Designing a nanobody against acetyl-CoA carboxylase

The target was acetyl-CoA carboxylase from an unclassified Nocardioides, possibly a single domain of it: MSKQQEVRAELAGNVYKILVSVGDEVNKGDQLIVLESMKMEIPVIAPKAGTVTAVNTSADSVIAEGDVLVVMEVPTD

The starting nanobody, numbered sequentially along its chain, was: QVQLQESGGGLVQPGGSLRLSCAASGRSLSEYNASWFRQAPGKEREFVAVALARGGRTFYADSVQGRFTVSRDDAKNTVYLQMNSLKPEDTAVYYCAIKLPGLIGPEAFYWGQGTQVTVSS

Modelled complex:
């Protein structure tokens, strides 16, 4: 079986790049989104291997800490 | 190489329906995720729906969930988008796009040329 995994912003910023699409198969550590905060590029990474099921943001969007950025489907243990 | 041809767009009244088709040539669709995107005037291209390469799984943008249905017929090398209960907000150029599931990034898509859908009284 599988379960949903939310990938959230760890700090406020803007979305600089979106690197994945719904349906992409990613590995742990793959970059999903690059945020820009205080003139620094901050990658948001996949916490587990899985399939991207939603991208809840867009380039240039303003992001608050805790916002859900990507939803993934990951295997259950 | 791969060519994607969309068809089925047009002008429709609110509440109406359209069925888009995307015929692929040059490669078999069977190994590809097949997606629909759309771009309204003045807006960025946005995801609409995807039919995964295997397993028959589909995913939809929240804005179209319950109204649109994506399907694929790998024997005909074609992907479809059935659009019901159309709203003016659905007005856009609709693009067919395919990508191998293991590839990451927007540059891995093969894109069609797009078909215009206009929902207006």

The structures and outcomes described here are computed predictions that have not been checked by measurement.

Trial 1. L52F, F59Y and K99L were made together in the starting design, the first reference. In CDR2, L52 had grazed target G23 and F59 had rested against target V22 and T53, while K99 in CDR3 had formed a salt bridge with target D24. Relative to the reference, the variant was predicted to be a far poorer binder. It could not be placed reliably on the target. Losing the charge pair may have hurt, but the three effects could not be separated.

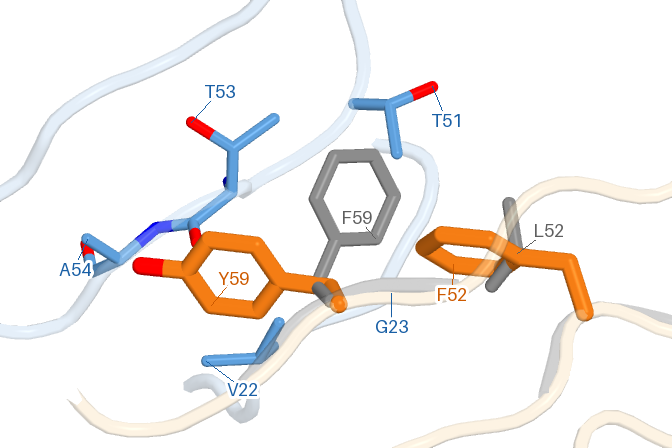
F59Y and L52F overlaid on the earlier design's pose near target V22, G23 and T53, with old side chains gray, new ones orange and target residues blue. Each close-up shows one of several predicted models, with close polar atoms joined by dashes; the text goes by what most predictions agree on, which may be fewer bonds.

Trial 2. N33Y in CDR1 was combined with F59M and, in CDR3, L103Y. N33 had hydrogen-bonded to the backbone of target G23, F59 had lain against target V22 and T53, and L103 had brushed target D24. Modelling indicated impaired binding, with no dependable pose. A tyrosine might struggle to reproduce the short asparagine's hydrogen bond, though that substitution was not tested alone.

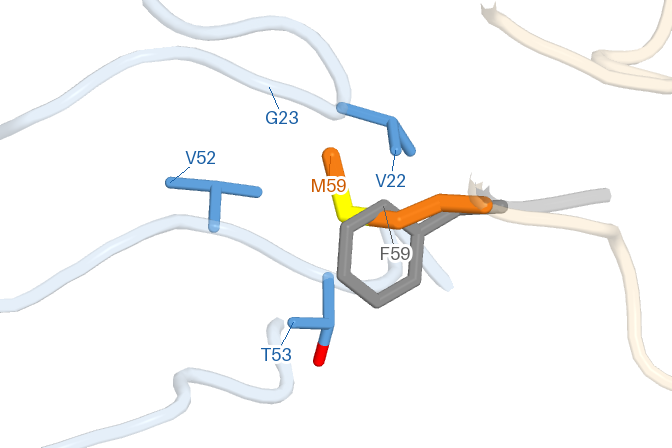
F59M beside target V22, G23, V52 and T53.

Trial 3. L52G removed the CDR2 side chain that lightly touched target G23. The nanobody was expected to bind far worse, and its position on the target became uncertain. So light a contact hardly explained the loss. Leucine may also have supported the shape of CDR2, which a flexible glycine would do poorly.

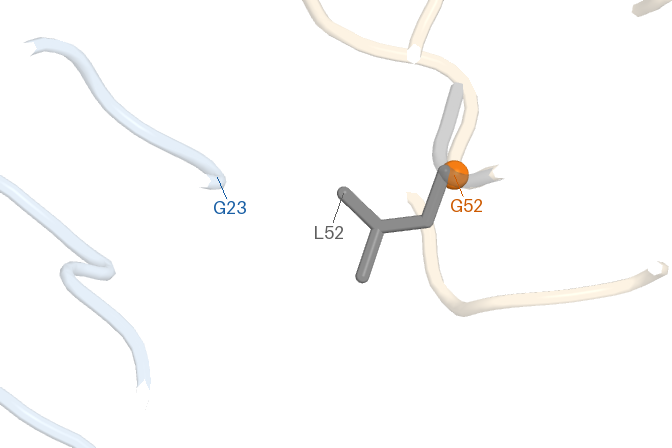
L52G overlaid on the earlier design's pose near target G23.

Trial 4. F109T replaced the CDR3 ring that sat against target S21. It gave a poorer predicted binder than the reference. T109 made no lasting contact, although K99 gained packing against target D24 and I104 against target L19. Threonine was probably too small to cover the surface that the ring had reached.

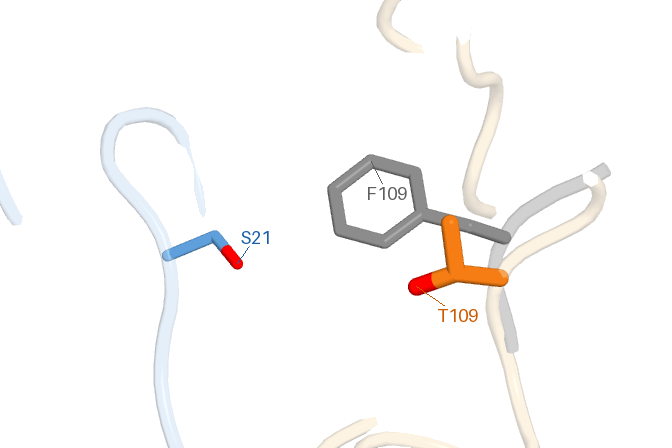
F109T next to target S21.

Trial 5. P101Q, G105D and F109L all fell in CDR3. P101 had skimmed target G23, D24 and E25, G105 had shared a backbone hydrogen bond with target L19, and F109 had covered target S21. The model pointed to severely impaired binding and offered no trustworthy pose. Adding an aspartate near an acidic surface, freeing the proline's backbone and removing the ring were all possible causes.

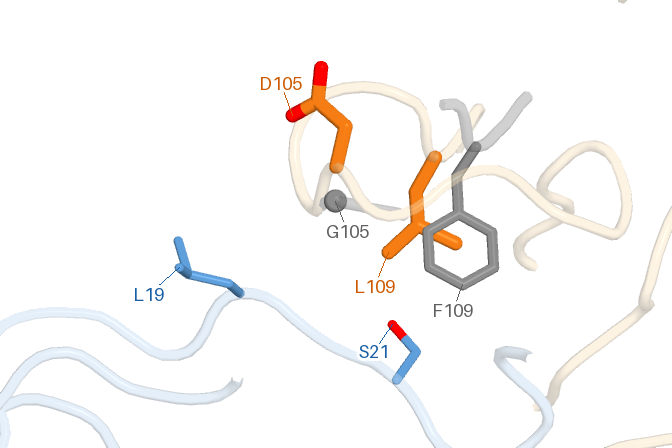
G105D and F109L with target L19 and S21.

Trial 6. E31R reversed the charge of a CDR1 residue that had no stable contact with the target. The design was predicted to bind worse. R31 found no partner either, while I104 traded its contact with target V26 for one with target L19. The contacts did not clearly explain the loss, but extra positive charge was evidently not enough in itself.

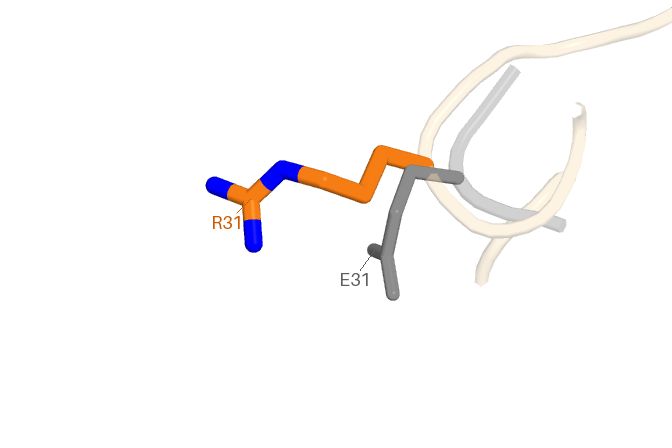
E31R, with no target residue close enough to draw.

Trial 7. P106F put an aromatic ring in CDR3 where proline had just reached target I18 and L19. The variant was modelled as roughly equivalent to the reference in binding. F106 only grazed target L19, so the added bulk apparently found little to pack against.

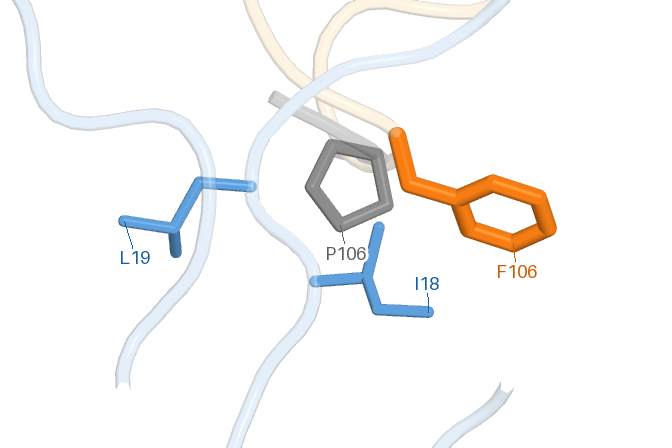
P106F near target I18 and L19.

Trial 8. G102K added a long, positive side chain at a CDR3 position that had made no consistent contact. The prediction was improved binding, and this design became the reference. K102 formed a salt bridge with target E25. Unlike the arginine at position 31, this charge had an acidic partner within reach, which probably accounted for the gain.

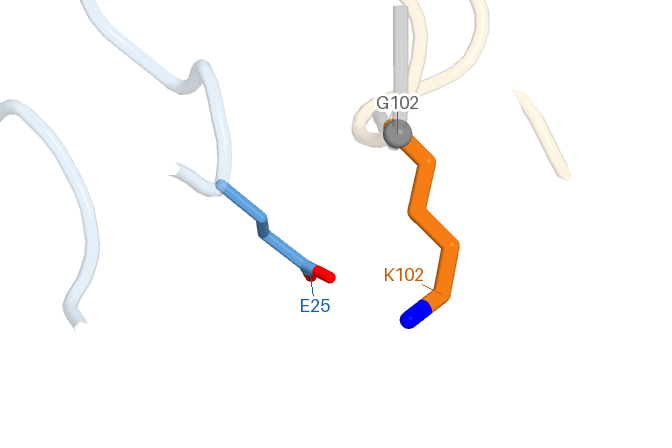
G102K beside target E25.

Trial 9. L103Y was now tried alone, replacing the leucine that brushed target D24. The nanobody was expected to bind about as well as before. Y103 touched target D24 just as lightly, suggesting that this side chain contributed little. Although the background had changed, this hinted that the loss in trial 2 came from N33Y, F59M or both.

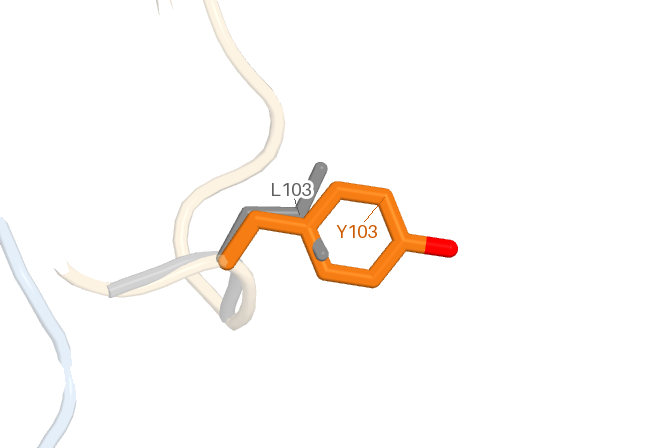
L103Y, with no target residue near enough to show.

Trial 10. F109L, also alone this time, exchanged the ring against target S21 for a smaller hydrophobic group. Compared with the reference, it made a poorer predicted binder. L109 scarcely reached target S21. K102 gained packing against target E25, but I104 lost target V26, and a hydrogen bond from the G105 backbone to target D24 disappeared. With threonine and leucine both falling short, phenylalanine's broad ring seemed important here, perhaps also for positioning CDR3.

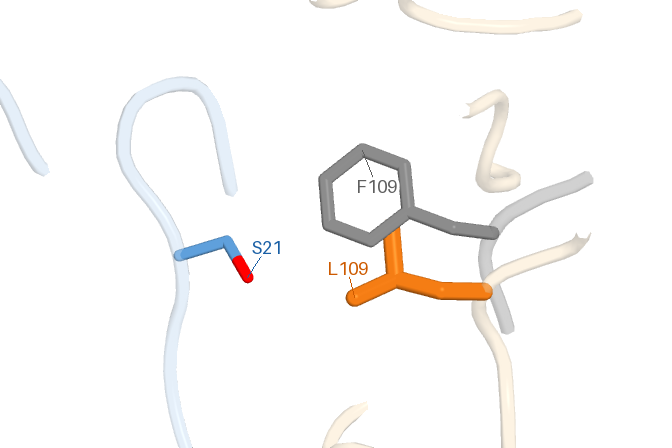
F109L next to target S21.

Trial 11. I104P replaced the CDR3 isoleucine nestled against target V20, D24 and V26. Computed binding was greatly impaired. P104 merely grazed target L19, P101 lost its packing and backbone hydrogen bond with target E25, and G105 lost its bond to target D24. Proline probably both removed a hydrophobic anchor and bent the loop away from its other contacts.

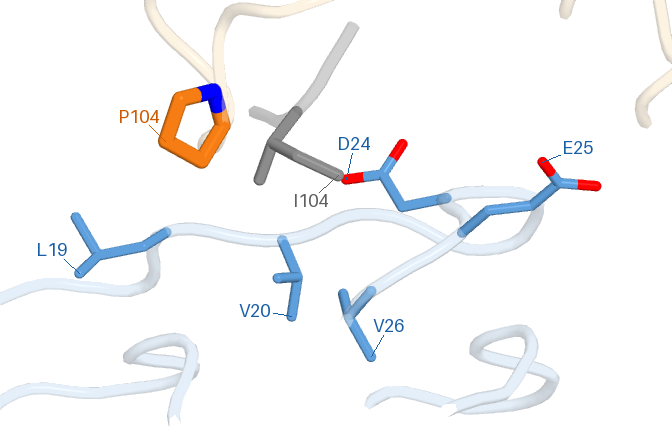
I104P among target L19, V20, D24, E25 and V26.

Trial 12. R57L in CDR2 was combined with I104V and P106A. R57 had formed a salt bridge with target E73, I104 had pressed against target V20, D24 and V26, and P106 had skimmed target residues I18 to S21. The design was predicted to bind far worse, and no reliable pose emerged. The missing charge and shortened anchor were plausible causes, though neither was isolated.

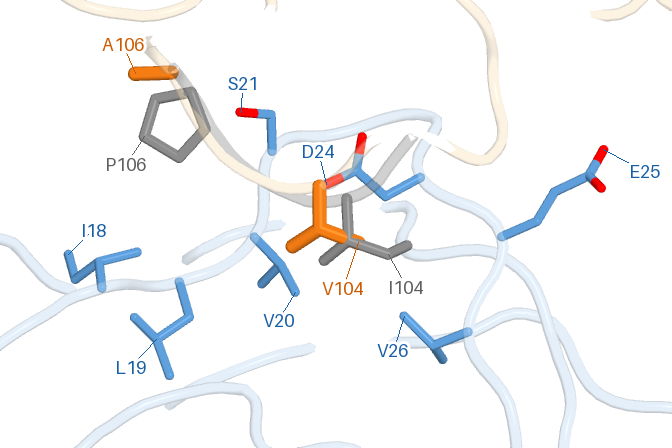
I104V and P106A with target I18 to S21 and D24 to V26.

Trial 13. F59A, P101G and K102Y were made together. F59 had lain against target V22 and T53, while P101 and K102 had held target E25, the former through packing and a backbone hydrogen bond and the latter through a salt bridge. The result was a far poorer predicted binder than the reference, with no well-defined placement. Reduced packing, a looser loop and the lost charge could each have contributed.

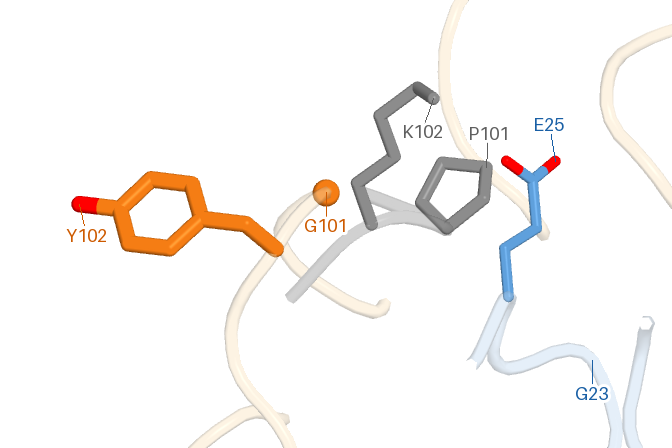
K102Y and P101G overlaid on the earlier design's pose near target G23 and E25.

Trial 14. R54H and F59I in CDR2 were joined by L100P in CDR3. Only F59 had made steady contacts, with target V22 and T53. Modelling indicated improved binding, and all three were carried into the new reference. I59 kept both contacts, H54 and P100 stayed clear of the target, and V50 lost its packing against target V22. Isoleucine may have fitted better, or proline may have stiffened CDR3, but no single substitution could be credited.

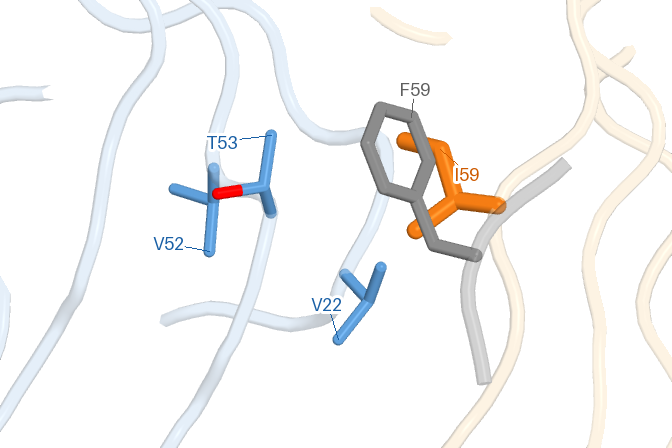
F59I beside target V22, V52 and T53.

Trial 15. G105R replaced the glycine whose backbone hydrogen-bonded to target D24. The nanobody was expected to bind better, and it became the reference. R105 itself only brushed target L19, but neighboring I104 gained packing against target L19 and D30. The benefit may have come from reseating the loop or from a general attraction to the acidic surface, since no new salt bridge appeared.

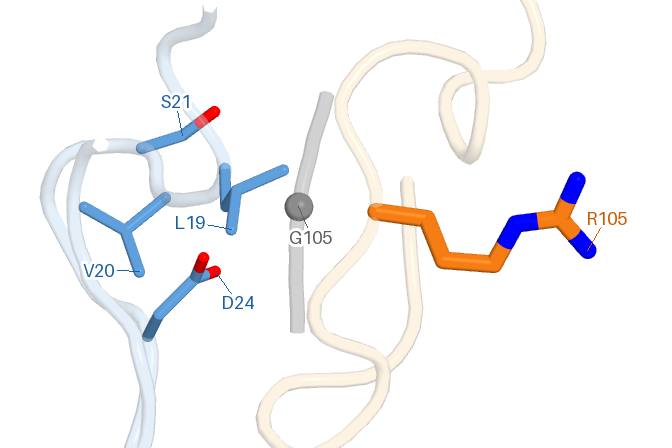
G105R with target L19, V20, S21 and D24.

Trial 16. A108Y enlarged a CDR3 residue that had no lasting contact with the target. Against the reference, it gave an essentially equivalent predicted binder and was not kept. Y108 also stayed out of contact, while I104 exchanged target L19 for target D24. The position appeared to tolerate bulk without using it.

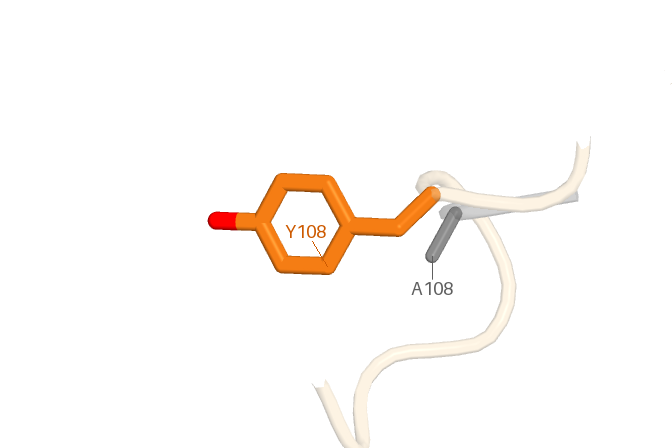
A108Y, with no target residue close enough to draw.

Trial 17. K102G restored the original glycine in place of a lysine that by now packed against target E25. The model predicted impaired binding. G102 hardly touched target E25, and I104 lost target L19 and V26 while gaining target D24. This agreed with trial 8 and suggested that lysine helped seat the loop even without a distinct salt bridge.

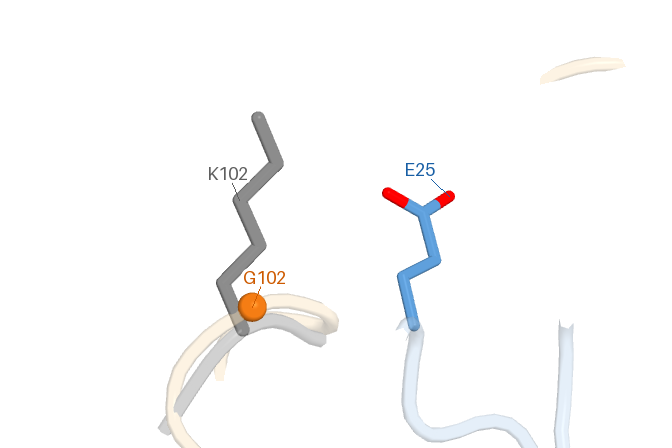
K102G beside target E25.

Trial 18. R57G, L103F and I104M were combined. R57 had paired with target E73, L103 had grazed target D24, and I104 had rested on target L19, V26 and D30. The design was expected to bind worse. F103 took over the hydrophobic patch, contacting target L19, V20, D24, V26 and D30 and forming a backbone hydrogen bond with target E25. However, G57 and M104 made no steady contact, K102 lost target E25, and P106 lost target L19. The ring's new contacts apparently could not offset the shifted loop and missing salt bridge.

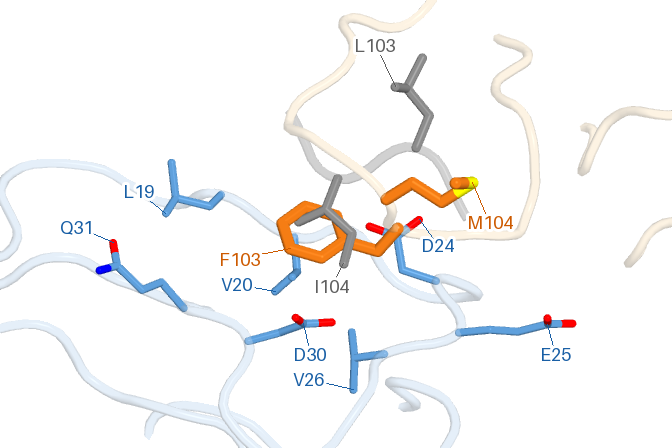
L103F and I104M among target L19, V20, D24, E25, V26, D30 and Q31.

Trial 19. V50M lengthened a CDR2 side chain that sat against target V22. Relative to the reference, it made a far poorer predicted binder. M50 reached both V22 and G23 on the target, but L52 lost target G23, K102 lost target E25, and I104 lost target L19. Methionine probably crowded a snug site and displaced the surrounding loops.

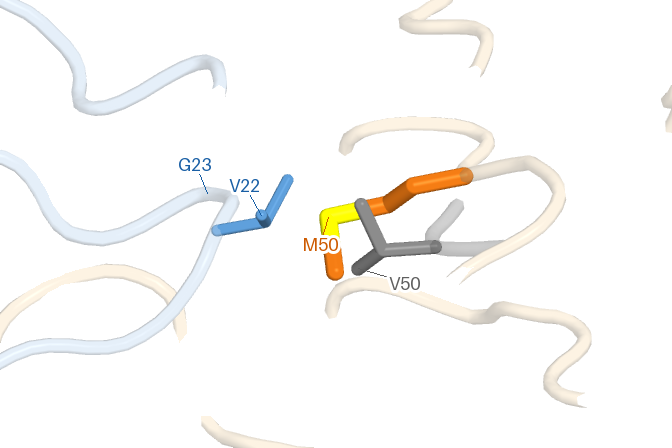
V50M against target V22 and G23.

The best design was the one from trial 15, carrying R54H, F59I, L100P, G102K and G105R. It had a confidently modelled interface and was predicted to bind far better than the starting nanobody.

Its sequence was: QVQLQESGGGLVQPGGSLRLSCAASGRSLSEYNASWFRQAPGKEREFVAVALAHGGRTIYADSVQGRFTVSRDDAKNTVYLQMNSLKPEDTAVYYCAIKPPKLIRPEAFYWGQGTQVTVSS

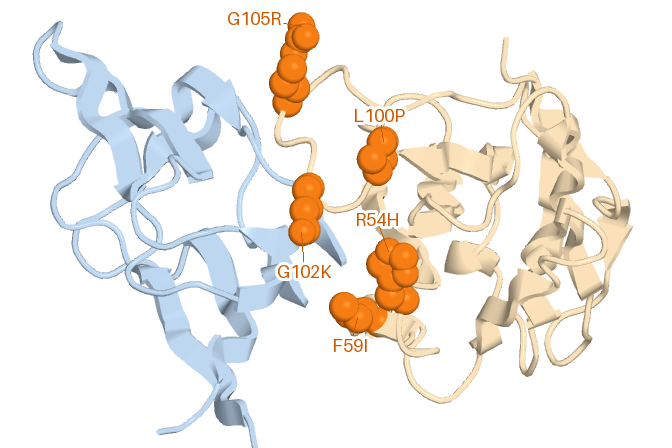
The whole final complex, with the target pale blue, the binder pale orange and side chains that differ from the start shown as orange spheres.

For this target, the predictions favored closely fitted hydrophobic side chains together with well-placed positive charges. Target V22 was enclosed by the binder's framework F47, a compact V50 and I59, while L52 and N33 met target G23 through packing and a hydrogen bond. In CDR3, I104 covered target L19, V26 and D30, P106 rested on target L19, and target S21 was best served by the ring of F109.

The acidic residues were met by the binder's R57 at target E73, K99 at target D24, and K102 at target E25, where P101 added packing and a backbone hydrogen bond. Among these charges, only K102 was tested alone. Arginine was also preferred to glycine at binder position 105, probably for indirect reasons.

The predictions argued against lengthening the binder's V50, stripping the side chain from L52 or K102, putting proline at 104, shrinking F109, or placing arginine at 31, where it had no partner. Aromatic bulk added alone at binder positions 103, 106 or 108 brought no clear gain. New contacts were favored only when the rest of the interface stayed largely in place.